Researcher: This site on a bacterial acyl carrier protein mixes exposed hydrophobic side chains with acidic and basic ones, mostly on helices. How does a nanobody cover the greasy parts while accommodating the charges beside them?

The target sequence is: MQRNEIIDGVKQCLLECVRTEADKITLKSKIIDDLGADSLDLLDIIFTLERKFKIKIKQGEIIKMAQEGIPAEDFQQNDRLMPKGVERLKEVLSEVDVDEIKEGMSTAKIPYLFNVETFVKIVERNLAKKS

The starting nanobody is: QVQLQESGGGLVQAGGSLRLSCAASAAIFRRYDMGWYRQAPGKERAAAAAANLSGRTVAADSVKGRFTISRDNAKNTVYLQMNSLKPEDTAVYYCAAGGFGLLEPDYWGQGTQVTVSS

Modelled complex:
């Protein structure tokens, strides 16, 4: 499946799940702050993507990828990102501007980093696992 | 100290119904969205249904129309009504709580086994 097809499918899923307009959906649009998604909308988006693309998306996939291969205390301490955690999260969320991912940032704020391209990449990774 | 406690699991024939209950502490119940996750044998745990504080709900396609999540504010309890059960619904069901669509829930119950025989 080509990337343009994945982008179009993700945009369609976002329009189904979030009260927003098609012209507000760009690859850089923040799912929460720009498109107005609430806490349940994020889960609904995951369900809708799984149906659309016939994939399984693991909850916490992004955090688990960022933690792979390092001790848990090097990723976060007391719900705050440690320097190594910041480095790994920047690698996993390469679509997010690097100045948005800061040492000491609360891990509860990580979903606020997610943009439309974040979900395109989730779909791409999970389609690749099927092959 | 148990913050989320599931009950109501068991063995049921295909086509049958069960209602799961999750008793939550008042502190968790009043603060967080609540959901039900399930883990089938050999699979990763996955979200089945969730409800936010206002009572809006979402459900995975595999259970939509068959499973209904609800909240009882007087009892600090979340229910999962499971109808038209299928053998593929066999799993350990977990109550979970978190405040952001539950990409990674903050609290988990111990789980309750649901087994659906053909």
């Amino acid at each position: 499946m080509q990337r343009n097809e994945i982008i179009d499918g993700v945009k369609q899923c976002l329009l189904e799940c979030v009260r927003t307009e098609a012209d507000k959906i760009t690859l850089k649009s923040k799912i929460i702050d720009d498109l107005g998604a609430d806490s349940l909308d994020l889960l609904d988006i995951i369900f809708t993507l799984e149906r659309k693309f016939k994939i399984k998306i693991k909850q916490g996939e992004i955090i688990k990828m960022a933690q792979e291969g390092i001790p848990a205390e090097d990723f976060q301490q007391n719900d705050r990102l440690m320097p190594k955690g910041v480095e790994r999260l920047k690698e996993v969320l390469s679509e997010v501007d690097v100045d948005e991912i800061k040492e000491g940032m609360s891990t509860a704020k990580i979903p606020y980093l997610f943009n439309v391209e974040t979900f395109v990449k989730i779909v791409e990774r999970n389609l690749a696992k099927k092959s | 100290q148990v913050q989320l406690q599931e009950s109501g699991g068991g063995l049921v024939q295909a086509g049958g119904s069960l209602r799961l209950s999750c008793a939550a502490s008042a502190a968790i119940f009043r603060r967080y969205d609540m959901g039900w996750y399930r883990q089938a044998p050999g699979k990763e745990r996955a979200a089945a249904a969730a409800a936010n504080l206002s009572g809006r709900t979402v459900a995975a396609d595999s259970v939509k129309g068959r499973f209904t999540i609800s909240r009882d504010n007087a009892k600090n309890t979340v229910y999962l009504q499971m109808n038209s059960l299928k053998p593929e619904d066999t799993a350990v069901y977990y109550c979970a709580a978190g405040g952001f669509g539950l990409l990674e829930p903050d609290y988990w119950g111990q789980g309750t086994q649901v087994t659906v025989s053909s």

Modeller: We can take that one mutant at a time, comparing each with the template, the best design so far. Every structure and binding effect here is a computed prediction, and none is a measurement. Residues are numbered sequentially along each chain, without an antibody numbering scheme.

Researcher: The binder's Ala59, in CDR2, only grazes target Phe47. If Ala59Lys were the only difference from the template, would predicted binding remain the same?

Modeller: Yes, about the same. Lysine makes equally little contact with Phe47, so its length and charge apparently find no use here. The starting design remains the template.

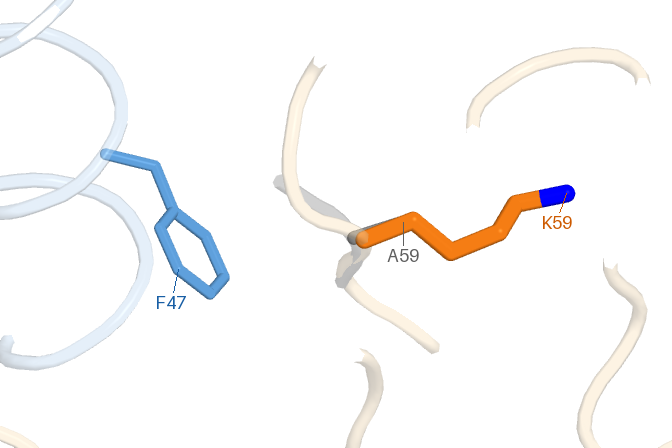
Ala59Lys beside target Phe47, with the old side chain gray, the new one orange and target residues blue. Only one of the repeated predictions is pictured each time, with dashes for its possible hydrogen bonds; some don't hold up in repeat predictions, and the text doesn't count them.

Researcher: Asn52, also in CDR2, rests against target Leu40. Does Asn52Trp impair binding in the model?

Modeller: Yes, severely, and we keep asparagine. No reliable bound arrangement emerges, so there are no new contacts to read. Tryptophan might seem a natural partner for leucine, but the space may be too tight for its rings.

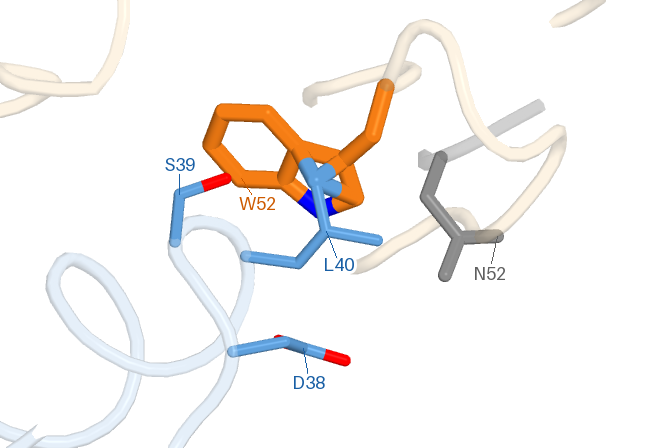
Asn52Trp with target Asp38, Ser39 and Leu40.

Researcher: Arg56 in CDR2 forms salt bridges with target Asp38 and Asp41 and lies against Leu40. Phe100 in CDR3 contacts target Pro111. What is the expected affinity change for Arg56Thr+Phe100Leu?

Modeller: A large decrease, so neither is kept. The complex cannot be placed with confidence. Threonine cannot form arginine's salt bridges, which is a plausible cause, but the two mutations' effects cannot be separated.

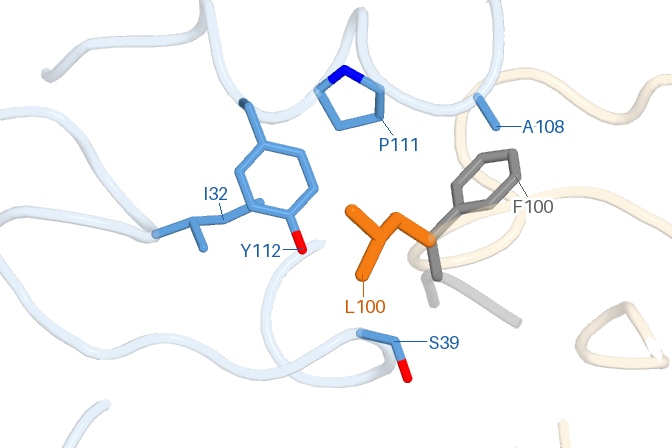
Phe100Leu with target Ile32, Ser39, Ala108, Pro111 and Tyr112.

Researcher: In CDR3, Gly101 brushes target Ser39 and Leu43, and Leu102 brushes target Gln59. With Gly101Asn+Leu102Met, would predicted binding stay the same?

Modeller: Yes, roughly, and the template stands. Asn101 meets target Pro111 and Met102 meets Leu43, while binder Leu103 leaves Pro111 for Leu42 and Leu43. Binder Glu44 switches its salt bridge from target Lys58 to target Lys64. The gains and losses may simply cancel.

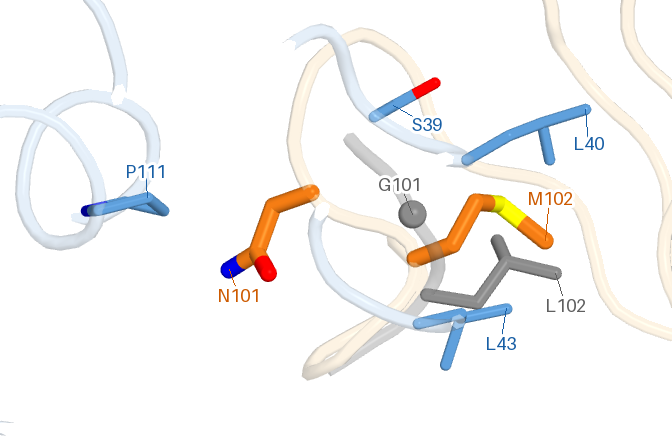
Gly101Asn+Leu102Met with target Ser39, Leu40, Leu43 and Pro111.

Researcher: Phe100 still sits on target Pro111, with Gly101 just reaching Ser39 and Leu43. Does Phe100Ile+Gly101Asn impair modelled binding?

Modeller: No, predicted binding improves, and this becomes the template. Ile100 nestles among target Ile32, Asp38, Ser39, Pro111 and Tyr112, and Asn101 contacts Pro111. Binder Leu102 now lies against Ser39 and Leu43, and Leu103 moves from Pro111 to Leu42. A compact branched side chain probably enters a hollow that the flat ring cannot, though the credit belongs to the pair.

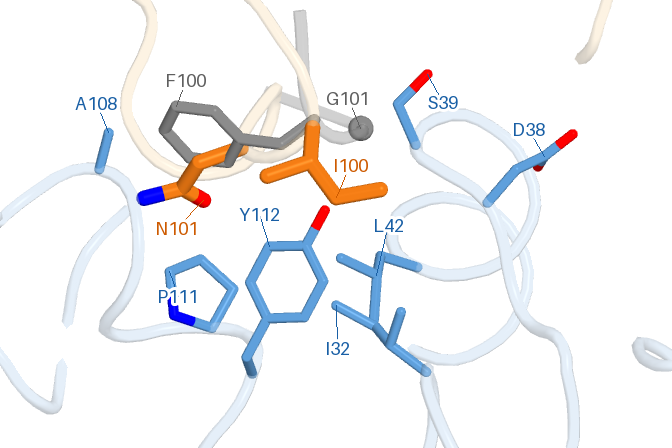
Phe100Ile+Gly101Asn with target Ile32, Asp38, Ser39, Leu42, Pro111 and Tyr112.

Researcher: Glu104, further along CDR3, touches target Gly60 and Ile63. What affinity change is expected for Glu104Asp?

Modeller: An increase, so Asp104 joins the template. It retains the Gly60 contact and, in this structure, lets go of Ile63. The contacts do not explain the gain. Possibly the shorter side chain, with the same charge and less freedom, helps settle the loop.

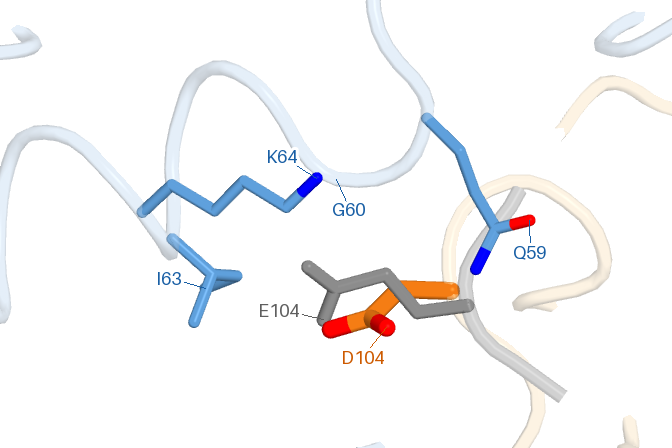
Glu104Asp with target Gln59, Gly60, Ile63 and Lys64.

Researcher: Asp106 in CDR3 has no consistent contact with the target. If Asp106Ser were the only change, would computed binding remain the same?

Modeller: No, it would increase, and Ser106 is carried forward. Serine only skims target Ala108, and binder Ile100 loses its Pro111 contact, so packing offers little explanation. Removing a negative charge near a target rich in acidic residues may help.

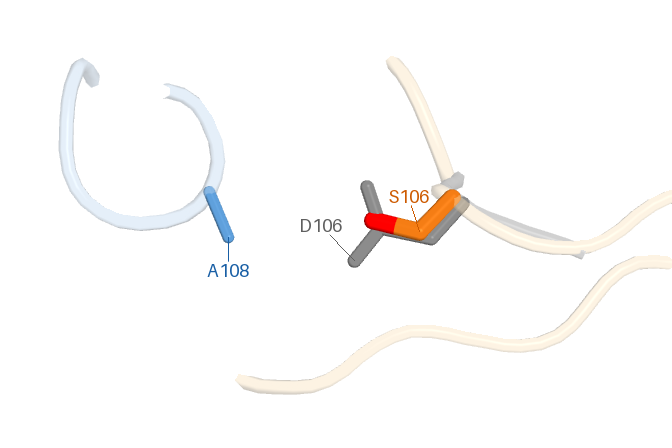
Asp106Ser beside target Ala108.

Researcher: The template's Asn101 leans on target Pro111. Does Asn101Met impair predicted binding?

Modeller: Yes, greatly, so asparagine stays. Methionine leaves Pro111 and hardly reaches target Ser39. Binder Ile100 also loses Ile32, Asp38 and Tyr112, although binder Glu44 regains its bridge to target Lys58. Glycine and asparagine both adopt backbone turns that other residues find difficult, so methionine may distort the loop and unseat its neighbour.

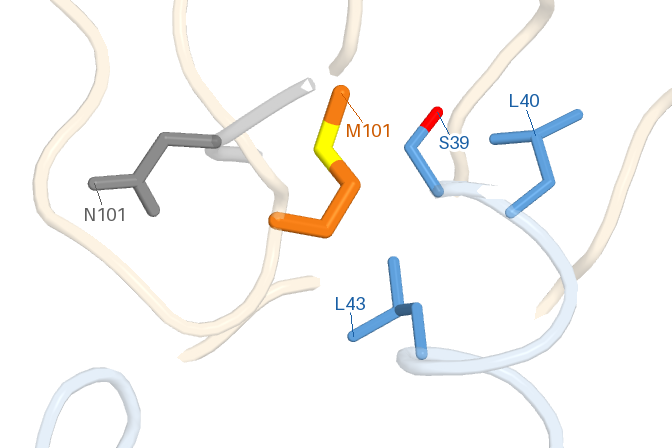
Asn101Met with target Ser39, Leu40 and Leu43, the old binder overlaid on the new pose.

Researcher: Ile100 now contacts target Ile32, Asp38, Leu42 and Tyr112, while Leu102 contacts target Ser39 and Leu43. What is the expected affinity change for Ile100Leu+Leu102Ile?

Modeller: A large decrease, and the template is unchanged. Leu100 makes no lasting contact, and Ile102 holds only Leu43. Binder Asn101, Asp104 and Trp108 come away from target Pro111, Ile63 and Gln59, respectively. These residues are isomers, so shape is the likely issue, though this mutant cannot tell us at which position.

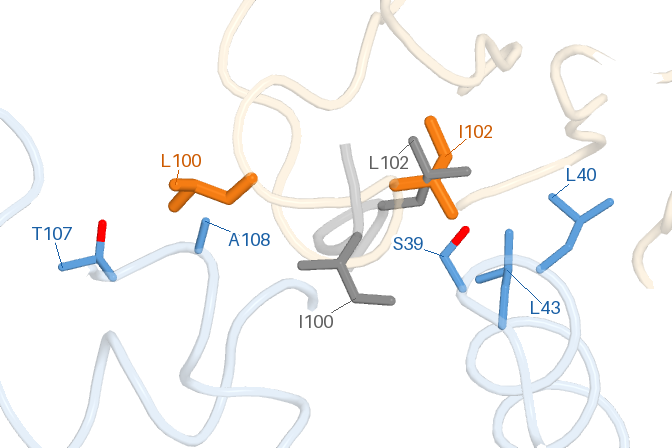
Ile100Leu+Leu102Ile with target Ser39, Leu40, Leu43, Thr107 and Ala108, the old binder overlaid on the new pose.

Researcher: Asn52 lies against target Leu40, and Ile100 occupies the patch around target Ile32 and Tyr112. Would Asn52Met+Ile100Val leave predicted binding as it is?

Modeller: No, it would fall sharply, and both are dropped. There is no trustworthy structure to inspect. Methionine may crowd position 52, as tryptophan might have, or valine may underfill the hollow at position 100. Either or both could be responsible.

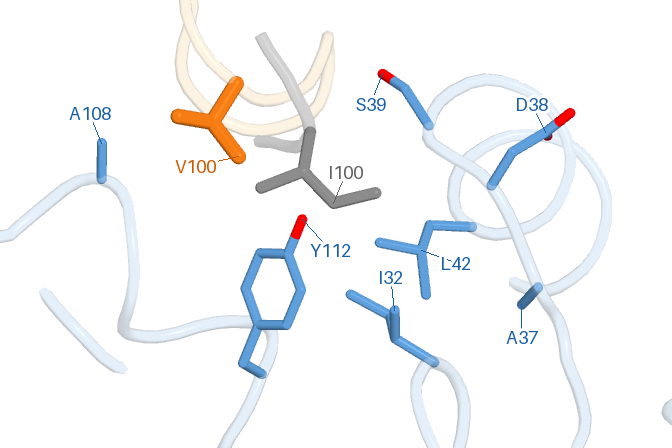
Ile100Val with target Ile32, Asp38, Ser39, Leu42 and Tyr112.

Researcher: Leu103 in CDR3 covers target Leu42 and Leu43. Does Leu103Met impair binding in the model?

Modeller: Yes, though less drastically, and leucine stays. Methionine keeps Leu43, reaches Ile46 and Gln59, and forms hydrogen bonds involving the backbone with target Gln59 and Gly60. However, it gives up Leu42, binder Asp104 loses Ile63, and binder Glu44 loses its bridge to target Lys64. The new contacts apparently do not repay those losses.

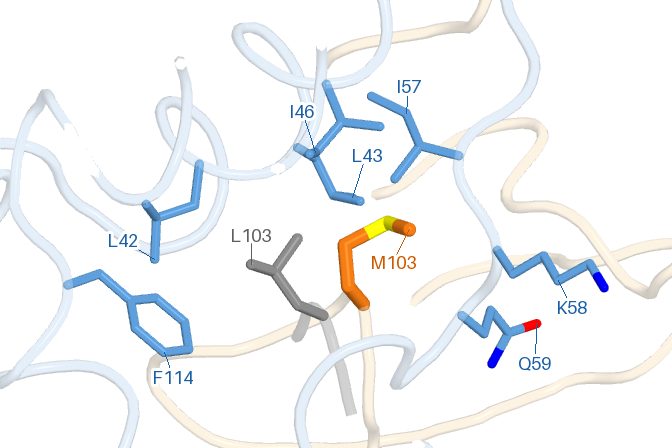
Leu103Met with target Leu42, Leu43, Ile46, Gln59 and Phe114.

Researcher: In the current template, Asp104 rests against target Ile63. What affinity change is expected for Asp104Gly?

Modeller: A large decrease, so we retain aspartate. Glycine makes only glancing contact with target Gln59 and Gly60, and the binder shifts on the target. Binder Tyr37 gains a hydrogen bond to Gln59, but Ile100 slips from Ile32 and Asp38 toward Leu43. Glycine probably leaves the loop too loose to hold its position.

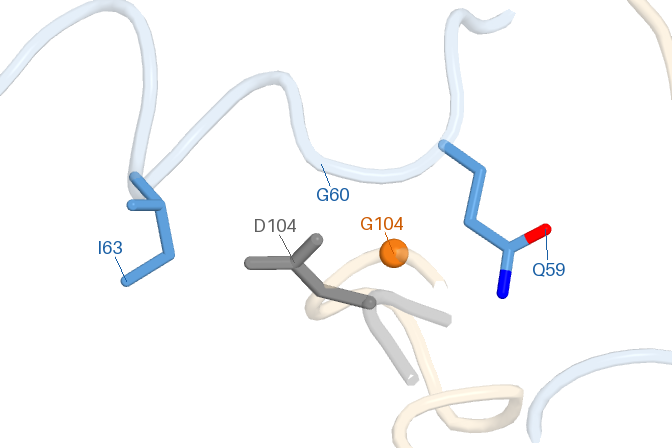
Asp104Gly with target Gln59, Gly60 and Ile63.

Researcher: Arg56 still bridges target Asp38 and Asp41 and lies along Leu40. With Arg56Trp alone, would predicted binding remain the same?

Modeller: No, it would drop steeply, and arginine stays. Both salt bridges vanish, and tryptophan scarcely meets Leu40. This single mutation suggests that the acidic pair needs a positive partner, for which aromatic bulk is no substitute.

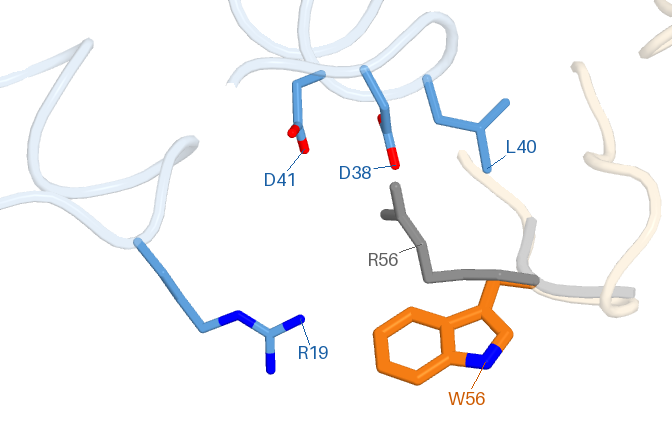
Arg56Trp with target Arg19, Asp38, Leu40 and Asp41.

Researcher: Asp33 in CDR1 hydrogen-bonds to target Ser39, and Arg56 pairs with target Asp38 and Asp41. Does Asp33Ser+Arg56His impair computed binding?

Modeller: Yes, heavily, so neither is adopted. Ser33 preserves the hydrogen bond, whereas His56 forms neither salt bridge and only brushes Leu40. Binder Asp104 also loses Ile63. Histidine is shorter and mostly neutral, making it the likelier cause, though Asp33Ser is not tested alone.

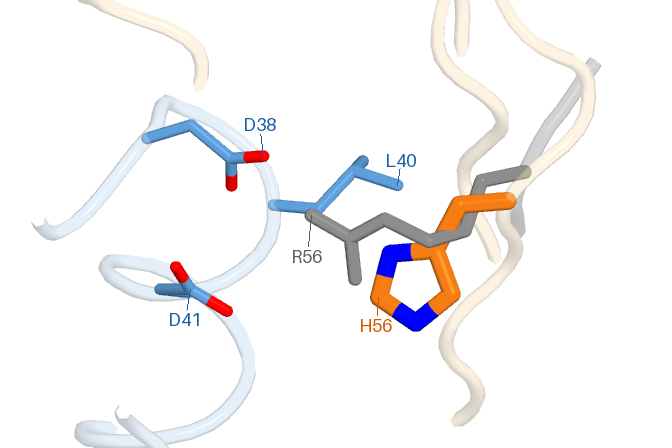
Arg56His with target Asp38, Leu40 and Asp41.

Researcher: Ile100 touches target Ile32, Asp38, Leu42 and Tyr112, and Asp104 touches target Ile63. What is the expected affinity change for Ile100Phe+Asp104Glu, which restores two starting residues?

Modeller: A large decrease, and the template holds. Phe100 contacts only Pro111, and binder Leu102 loses Ser39. Glu104 touches Gly60 and Ile63 and hydrogen-bonds to the backbone of target Ile62 and Ile63. Those bonds evidently cannot rescue the pair. Both reversions may contribute, since glutamate has already fared worse than aspartate and the ring leaves the hollow.

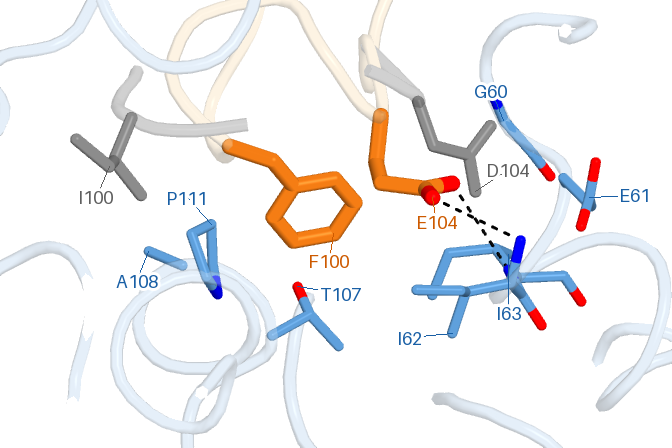
Ile100Phe+Asp104Glu with target Gly60, Ile62, Ile63 and Pro111, the old binder overlaid on the new pose.

Researcher: Leu102 sits against target Ser39 and Leu43. If Leu102Ile were the only difference, would predicted binding remain the same?

Modeller: No, it would be far weaker, so leucine stays. Isoleucine keeps Ser39 but loses Leu43, while binder Asn101 and Asp104 lose target Pro111 and Ile63. Branching next to the backbone may disturb the loop, something leucine and methionine avoid. This mutation could also account for the Ile100Leu+Leu102Ile result, leaving the effect of Leu100 unresolved.

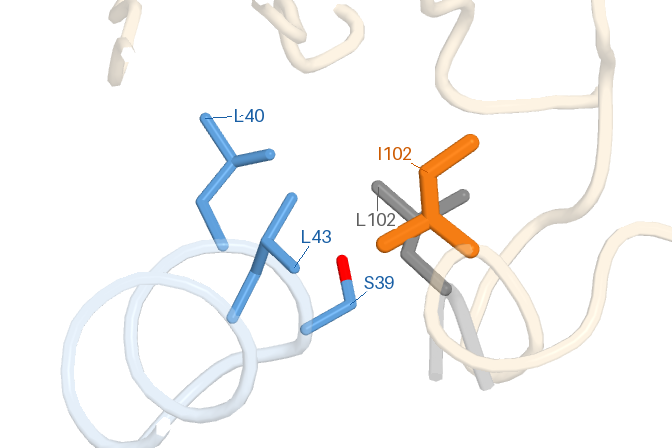
Leu102Ile with target Ser39, Leu40 and Leu43.

Researcher: Which design comes out best overall?

Modeller: The one carrying Phe100Ile+Gly101Asn+Glu104Asp+Asp106Ser, all in CDR3. It is predicted to bind far better than the start, with a confidently modelled interface.

Its sequence is: QVQLQESGGGLVQAGGSLRLSCAASAAIFRRYDMGWYRQAPGKERAAAAAANLSGRTVAADSVKGRFTISRDNAKNTVYLQMNSLKPEDTAVYYCAAGGINLLDPSYWGQGTQVTVSS

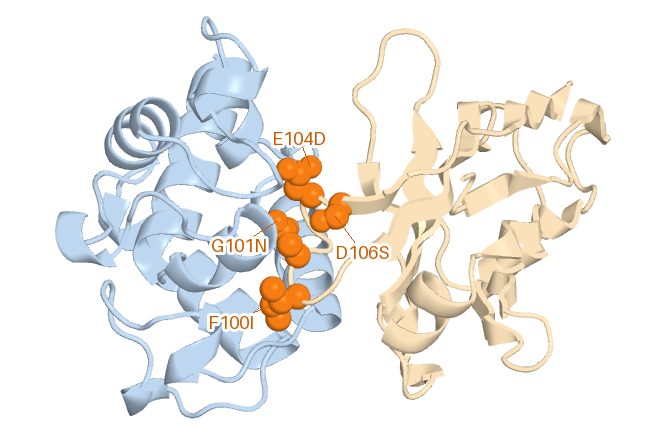
The whole final complex, with the target pale blue, the binder pale orange and side chains that differ from the start as orange spheres.

Researcher: So what does this target want from a binder?

Modeller: The predictions favor arginine at binder position 56, facing target Asp38 and Asp41, and closely fitted aliphatic side chains in CDR3. Ile100 sits among target Ile32, Leu42 and Tyr112, while Leu102 and Leu103 cover the stretch from Ser39 to Leu43. Short polar residues support them: Asn101 by target Pro111, Asp104 by Ile63, and neutral Ser106 at the edge.

Around that core, binder Asp33 hydrogen-bonds to target Ser39 and Asn52 meets Leu40. Binder Ala47, Val58 and Ala60 cover target Leu40, Leu43 and Phe47, while Glu44 and Asp61 pair with target Lys64 and Arg51. Most of these supporting positions are never varied, so their preferences remain open.

The predictions argue against losing the charge at 56, adding bulk at 52, placing methionine at 101 or 103, isoleucine at 102, or glycine at 104. They favor side chains that keep the whole CDR3 loop seated, even over ones that add hydrogen bonds of their own.